Q: What is the starting design, and how does it sit on its target?

A: It is a nanobody against an S1 motif domain-containing protein from a Flavobacteriaceae bacterium.

Target: MQIKYMQDKKEIKFKGIISGITDWGLYVELEENKCEGMVYIRDLKEDRFVFKESEQALIGRETEKKYRLGDEVFVMVKKTDLVKKHLDFIII

Starting nanobody: EVQLVESGGGLVQTGDSLRLSCAASGSIEDAYNLAWFRQAPGKQRELVARVDYSGDLDYADFAKVRFTISRDTAKQTVYLQMSSLRPEDTAVYYCAVLLNKKTYWGQGTQVTVSS

Co-folded model of the target and the binder:
């Protein structure tokens, strides 16, 4: 199971592509193995991000930095749950 | 597709307790997040409490001691137990569910706390 593989990789950096944007955060799909997980808005500490559906982006209120579908990001595993088959990431 | 209906709001006095309920029209067992938000007149909507898929809880600072989010997956219902209510808790309270990458919102229930 891909999530079980990820359970032991918490200190490894992975390259991923933003595959979804929601009011709660970003979905990121890893290039290596196609695992998908969420980066919560609350974990994006560089700014106060808000989701703007009309732009399909998270936008920083102070910096105006944008996270959009298809953007390349680097992440680390934050949390795994094998029973629910979910991953959480943080952006680095 | 999930519809969410909040209930349990009303007019109460400072110090009272209320329990808000949010009934879902379908299964929320696989929800990534379940949450309550609130919006007071002229203010932005703010998170009150959330529970994620693993059972981890997150509360806003104002809610941390006084409010408890819970769920009953057999009844497809999310609860917010509020205690020691204050006038500043006056707001419309919204249930929200993140399921299959889509956020579903209820229409809201009014909570008004008088002095």
């Amino acid at each position: 199971m891909q999530i079980k593989y990820m359970q032991d990789k918490k200190e490894i950096k992975f390259k991923g592509i933003i595959s979804g944007i929601t009011d709660w955060g970003l979905y990121v799909e890893l290039e290596e193995n196609k695992c998908e997980g969420m980066v919560y808005i609350r974990d994006l500490k560089e700014d106060r991000f808000v989701f703007k559906e009309s732009e399909q982006a998270l936008i920083g209120r102070e910096t105006e930095k944008k996270y959009r579908l298809g953007d390349e990001v680097f992440v680390m595993v934050k949390k795994t749950d094998l029973v629910k088959k979910h991953l959480d990431f943080i952006i680095i | 597709e999930v519809q969410l209906v909040e209930s349990g709001g009303g007019l109460v006095q400072t110090g009272d307790s209320l329990r808000l309920s949010c009934a879902a029209s379908g299964s929320i067992e696989d929800a990534y997040n379940l949450a309550w938000f609130r919006q007071a007149p002229g203010k932005q909507r703010e998170l009150v409490a959330r529970v994620d898929y693993s059972g981890d809880l997150d509360y806003a600072d104002f809610a941390k001691v006084r409010f408890t989010i819970s769920r009953d997956t057999a009844k497809q219902t999310v609860y917010l137990q509020m205690s020691s209510l204050r006038p500043e808790d006056t707001a419309v309270y919204y249930c929200a569910v993140l399921l299959n990458k889509k956020t579903y919102w209820g229409q809201g229930t009014q909570v008004t706390v008088s002095s």

Numbering runs sequentially along each chain, not by an antibody scheme. Every structure and every gain, loss or tie described here is a computational estimate, not a measurement.

The target's loop residue Trp24 lies among nanobody residues Asn33, Ala35, Phe37, Arg50, Ala96, Leu98 and Thr103. CDR1 and CDR2 meet the target's strands around Tyr40, Lys79, His86 and Asp88, while Lys101 in CDR3 pairs with target Glu36.

Q: What does Asn33Arg/Ala96Ile do? Both original residues pack on target Trp24, and Asn33 also touches and hydrogen-bonds to Tyr40.

A: The mutant is predicted to impair binding severely, so the start remains the working design. No reliable pose emerges. Larger side chains may crowd the tryptophan, but neither substitution can be singled out.

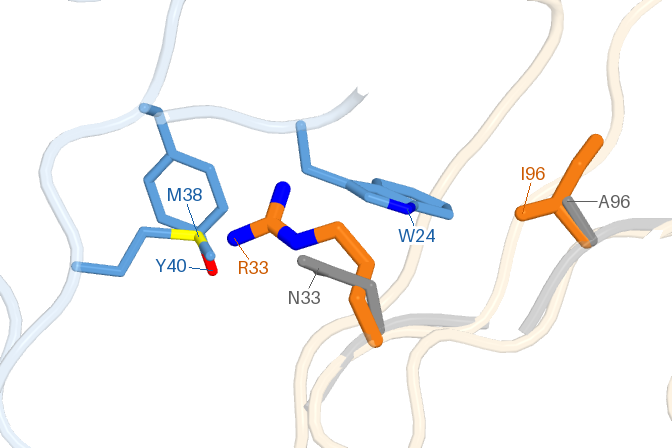
Asn33Arg/Ala96Ile laid onto the earlier pose near target Trp24, Met38 and Tyr40, with old side chains gray, new ones orange and target residues blue. Dashes in these pictures mark polar contacts in a single prediction; the text goes by what most predictions agree on, which may be fewer bonds.

Q: And Arg50Leu/Thr103Asn? Arg50 rests against target Trp24 and Tyr40, while Thr103 packs on Trp24 and hydrogen-bonds to it.

A: This pair is predicted to impair binding and is dropped. Its placement is too uncertain for contacts to explain why.

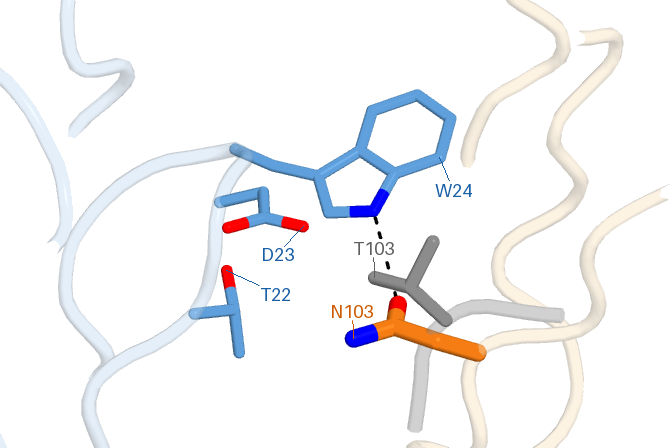
Thr103Asn beside target Thr22, Asp23 and Trp24.

Q: What about Tyr53Trp/Ala96Met? Tyr53 lies against target Lys79, Asp81, Lys84, His86 and Asp88, hydrogen-bonding to the last, and Ala96 touches Trp24.

A: Binding is predicted to be greatly impaired, and the start stays. There is no dependable pose, though added bulk at either site could be responsible.

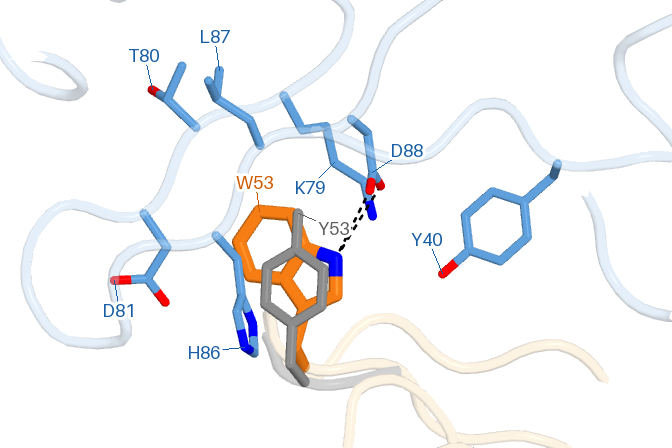
Tyr53Trp among target Lys79, Asp81, His86 and Asp88.

Q: How does Arg50Gln/Tyr53Ile fare? It replaces the arginine on target Trp24 and Tyr40, and the tyrosine bonded to Asp88.

A: Predicted binding is essentially unchanged, and the mutant is not kept. Gln50 hydrogen-bonds to Trp24, while Ile53 touches only Lys84 and His86. Nanobody Ser54 gains a hydrogen bond to target Asp81, and Asn33 stops packing on Tyr40. The new bonds may offset the losses.

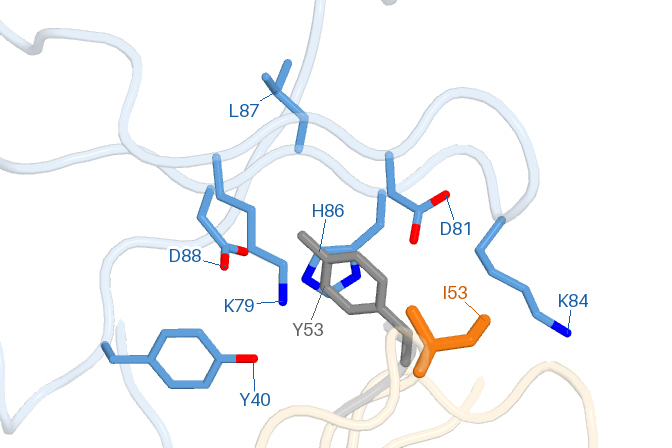
Tyr53Ile near target Lys84, His86 and Asp88.

Q: What happens with Tyr32Arg/Ser54Asp? Tyr32 packs on target Met38 and His86 and hydrogen-bonds to Asp88 and the Leu87 backbone. Ser54 hydrogen-bonds to Lys79.

A: The mutant is predicted to improve binding and becomes the working design. Arg32 preserves the packing and backbone bond while forming a salt bridge with Asp88. Asp54 bridges to Lys79, despite the like charge of target Asp81 nearby. In the framework, Phe37 now touches target Asp23 and Arg45 forms a salt bridge with it. Matching charges probably helps, although the two substitutions share the credit.

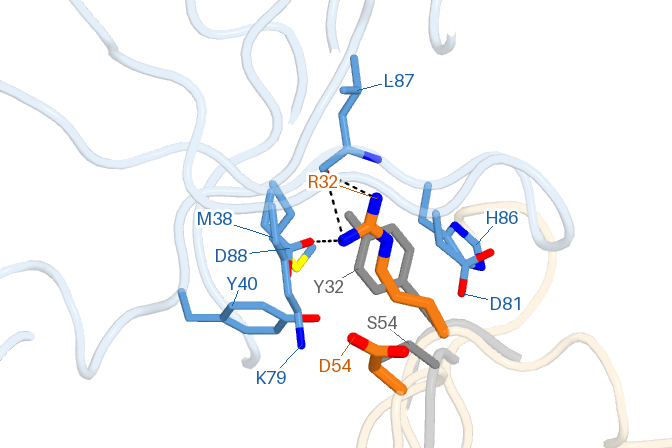
Tyr32Arg/Ser54Asp with target Met38, Lys79, Asp81, His86 and Asp88.

Q: And Tyr59Phe, at a CDR2 position with no steady target contact?

A: It is predicted to leave binding about the same and is not adopted. Phe59 only grazes target Arg42, so the hydroxyl seems to matter little here.

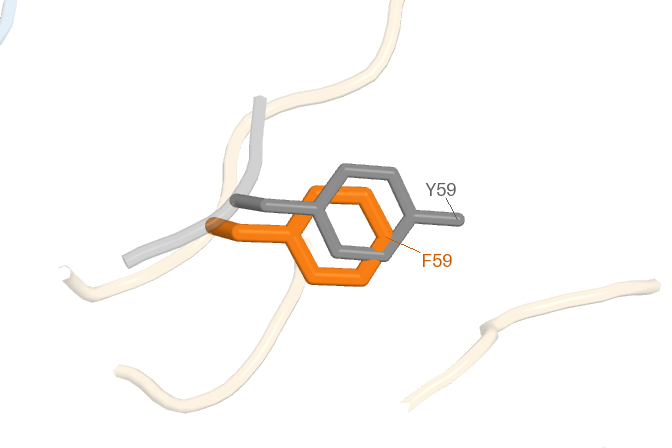
Tyr59Phe, with no target residue close enough to be drawn.

Q: What about Tyr53Glu? Here the tyrosine packs on target Lys79, Asp81, Lys84 and His86, with its hydrogen bond to Asp88.

A: The substitution is predicted to impair binding and is set aside. Glu53 touches Lys84 and His86 and hydrogen-bonds to the histidine, but loses the Asp88 bond and brings negative charge close to Asp81. That repulsion likely contributes, even though nanobody Asp52 is no longer close to Asp88.

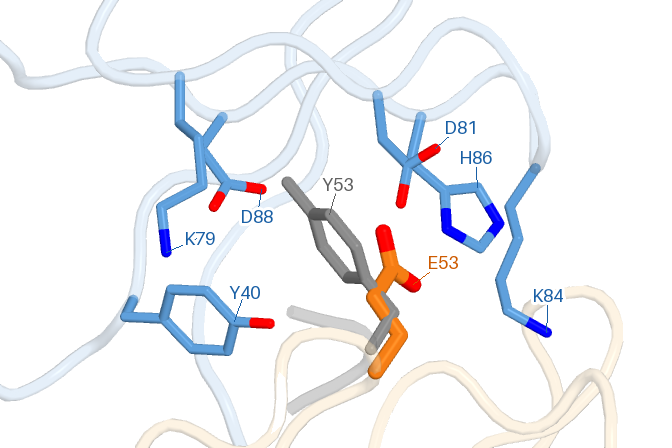
Tyr53Glu near target Asp81, Lys84, His86 and Asp88.

Q: How does Asn33Arg/Arg50Tyr compare? Both old residues contact target Trp24 and Tyr40, with Asn33 hydrogen-bonding to the tyrosine.

A: Impaired binding is predicted, so the working design stands. Arg33 packs on both rings but lacks the hydrogen bond, and Tyr50 merely brushes Trp24 and target Arg42. Nanobody Arg45 loses its bridge to Asp23, and Asp58 its packing on Arg42. The new side chains may together shift the nanobody's seating.

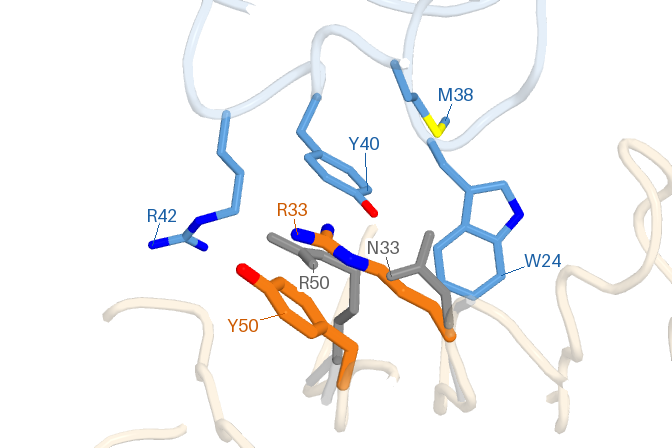
Asn33Arg/Arg50Tyr around target Trp24, Tyr40 and Arg42.

Q: What does Thr103Gln do to the CDR3 threonine that touches and hydrogen-bonds to target Trp24?

A: The predicted effect on binding is neutral, and threonine stays. Gln103 reaches along target Thr22, Asp23 and Trp24 and hydrogen-bonds to the Asp23 backbone, apparently an even exchange.

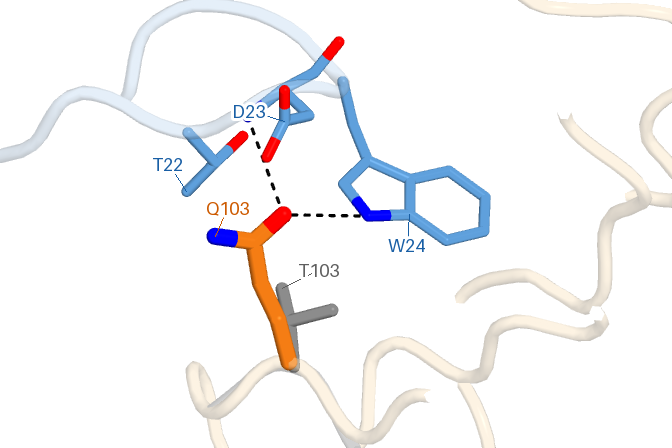
Thr103Gln alongside target Thr22, Asp23 and Trp24.

Q: And Tyr53Phe/Leu98Trp? Tyr53 bonds to target Asp88 in the patch around His86, and Leu98 packs on Trp24 and Met38.

A: Together they are predicted to impair binding sharply and are discarded. Without a trustworthy pose, the missing hydroxyl and the extra bulk in CDR3 both remain possible causes.

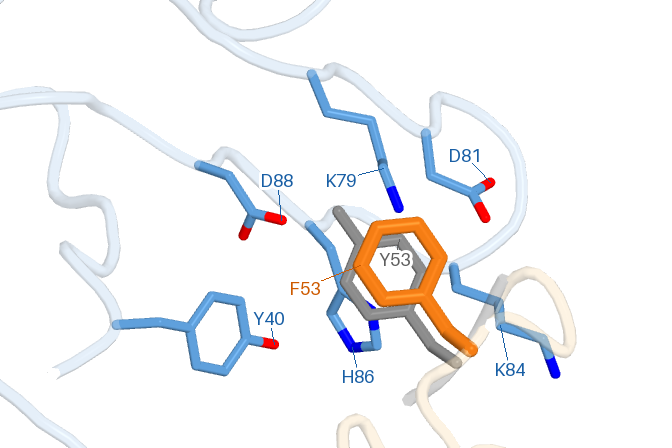
Tyr53Phe near target Asp81, His86 and Asp88.

Q: What follows from Asn33Val/Asp54Trp? Asn33 sits on target Trp24 and bonds to Tyr40, while Asp54 pairs with Lys79 near Asp81.

A: This mutant is predicted to impair binding heavily and is not retained. It cannot be placed with confidence, but valine cannot make the asparagine's hydrogen bond, nor tryptophan the salt bridge.

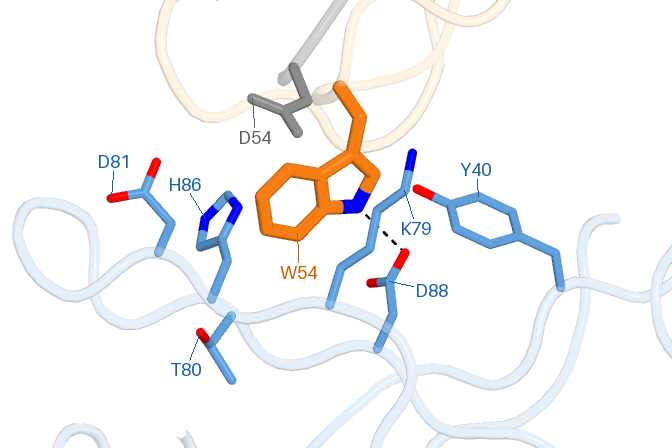
Asp54Trp beside target Lys79, Asp81 and His86.

Q: What about Ala35Leu/Asp54Tyr, replacing an alanine against target Trp24 and the aspartate paired with Lys79?

A: Binding is predicted to be strongly impaired, leaving the working design in place. The pose is unresolved. Leucine might crowd Trp24, and tyrosine gives up the charge pairing, but their effects cannot be separated.

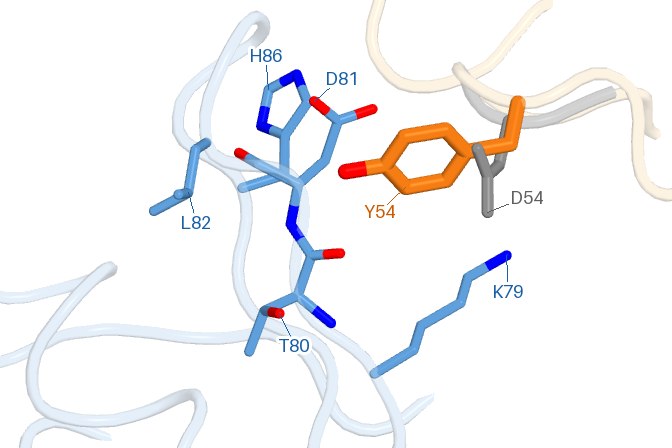
Asp54Tyr laid onto the earlier pose near target Lys79, Asp81 and His86.

Q: And Tyr53His/Thr103Ile? The old residues hydrogen-bond to target Asp88 and Trp24, respectively, and pack there too.

A: The pair is predicted to impair binding greatly and is left behind. Losing the two hydroxyls could matter, though no convincing pose is available to show it.

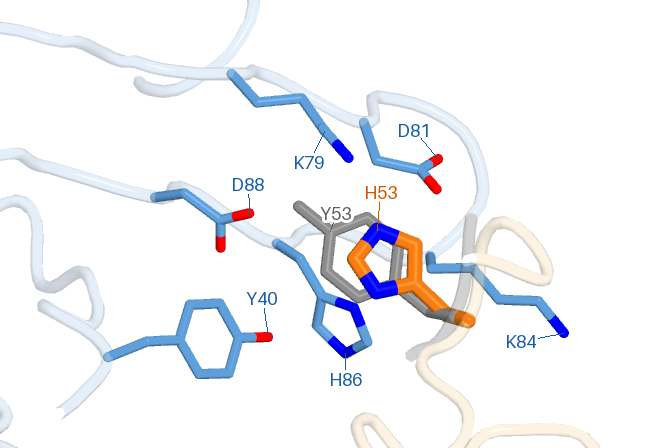
Tyr53His among target Asp81, Lys84, His86 and Asp88.

Q: How does Asp52Tyr/Lys102Glu fare? Asp52 forms a salt bridge with target Lys79 but lies near the like-charged Asp88. Lys102 has no steady contact.

A: It is predicted to improve binding and becomes the working design. Tyr52 packs on target Tyr40 and Arg42 and hydrogen-bonds to the arginine, which also gains a salt bridge from nanobody Asp56. Asn33 and Arg50 stop packing on Tyr40, and Glu102 makes no lasting contact. Exchanging an awkward charge for aromatic packing is a plausible explanation, but neither substitution is tested alone.

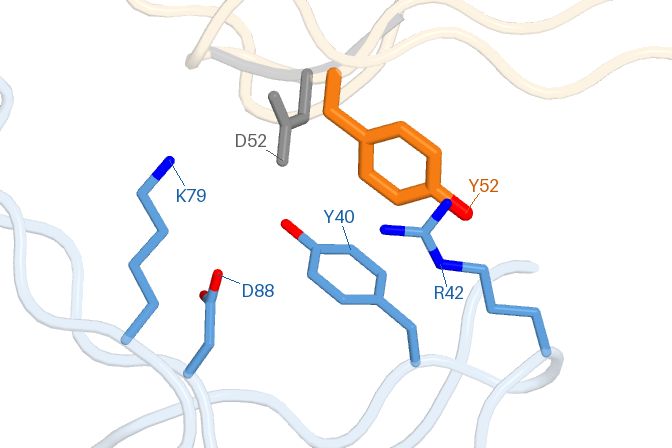
Asp52Tyr with target Tyr40, Arg42, Lys79 and Asp88.

Q: What about Arg50Gly? The arginine now packs only on target Trp24.

A: This substitution is predicted to improve binding and joins the working design. Gly50 has no steady contact, but nanobody Asn33 packs on and hydrogen-bonds to target Tyr40, and Leu98 reaches Tyr27. Thr103 loses its hydrogen bond to Trp24. Removing the long side chain may let neighboring residues settle better. That fits the lack of gain in mutants carrying leucine, glutamine or tyrosine here, though each had another substitution.

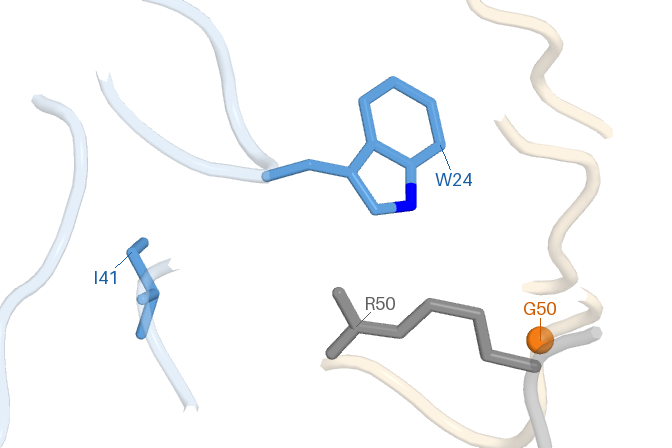
Arg50Gly near target Trp24 and Ile41.

Q: And Asp30Tyr/Asn33Tyr? Asp30 only skims target His86, while Asn33 packs on Trp24 and Tyr40 and bonds to the latter.

A: The mutant is predicted to impair binding severely and is not taken forward. Tyr30 packs on target Lys84, and the nanobody backbone gains hydrogen bonds to Lys84 and His86. However, Tyr33 touches only Trp24, Ala35 loses that tryptophan, and Phe37 and Arg45 lose Asp23. The gains at the edge apparently cannot repay the losses around the tryptophan loop.

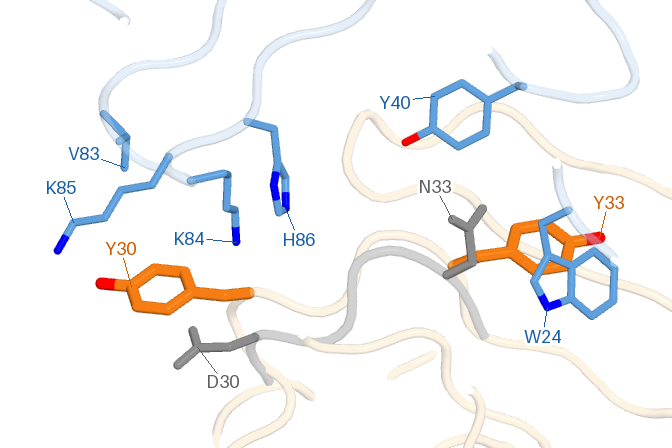
Asp30Tyr/Asn33Tyr with target Trp24, Tyr40, Lys84 and His86.

Q: What does Tyr53Phe do alone? The tyrosine now packs on target Asp81, Lys84, His86 and Asp88, and still hydrogen-bonds to Asp88.

A: It is predicted to impair binding greatly, so tyrosine stays. Phe53 touches only Asp81 and His86, and nanobody Leu98 loses target Tyr27. The hydroxyl probably anchors the ring at Asp88. That bond is not required in every setting, since isoleucine was tolerated alongside Arg50Gln in the starting design.

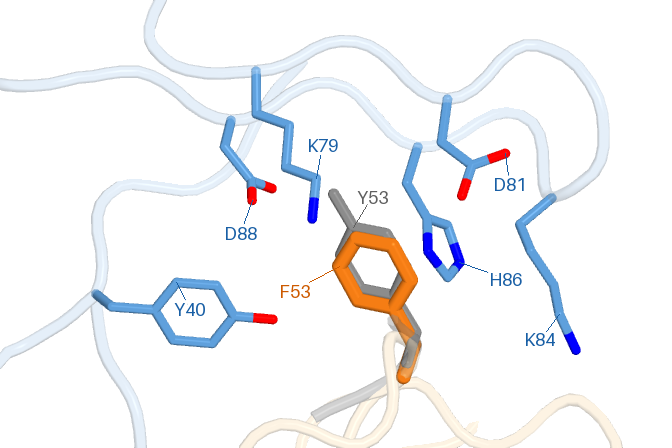
Tyr53Phe with target Asp81, Lys84, His86 and Asp88.

Q: Which design comes out best?

A: The one carrying Tyr32Arg/Arg50Gly/Asp52Tyr/Ser54Asp/Lys102Glu. It is predicted to improve binding greatly over the start, with moderate confidence in the modelled interface.

Final nanobody: EVQLVESGGGLVQTGDSLRLSCAASGSIEDARNLAWFRQAPGKQRELVAGVYYDGDLDYADFAKVRFTISRDTAKQTVYLQMSSLRPEDTAVYYCAVLLNKETYWGQGTQVTVSS

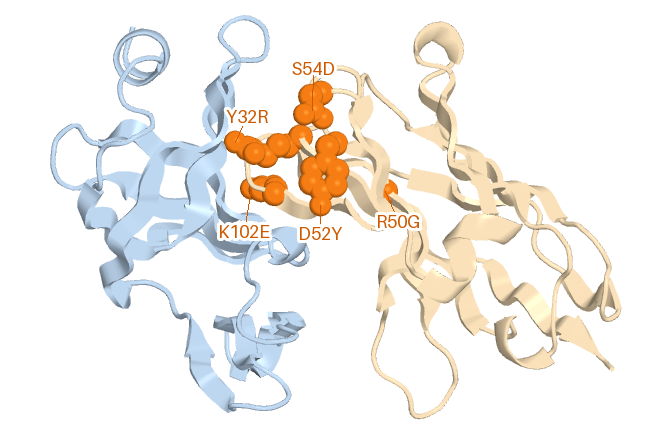
The final complex, with the target pale blue, the nanobody pale orange and side chains that differ from the start as orange spheres.

Q: What does this target want from a binder?

A: The predictions favor a close fit around target Trp24, supplied by nanobody Asn33, Ala35, Phe37, Ala96, Leu98 and Thr103, with glycine leaving room at 50. Position 103 also accepts glutamine. Asn33 offers a compact hydrogen-bonding partner for target Tyr40, Tyr52 lays a ring against Tyr40 and Arg42, and Tyr53 combines packing near His86 with a hydroxyl for Asp88.

Around these, the favored design matches charges: nanobody Arg32 with target Asp88, Asp54 with Lys79, Asp56 with Arg42, Arg45 with Asp23, and Lys101 with Glu36.

The predictions argue against phenylalanine or glutamate at 53. More tentatively, because the evidence comes from paired substitutions, they discourage replacing Asn33, enlarging residues 35, 96 or 98 beside the tryptophan, and putting an aromatic ring at 54.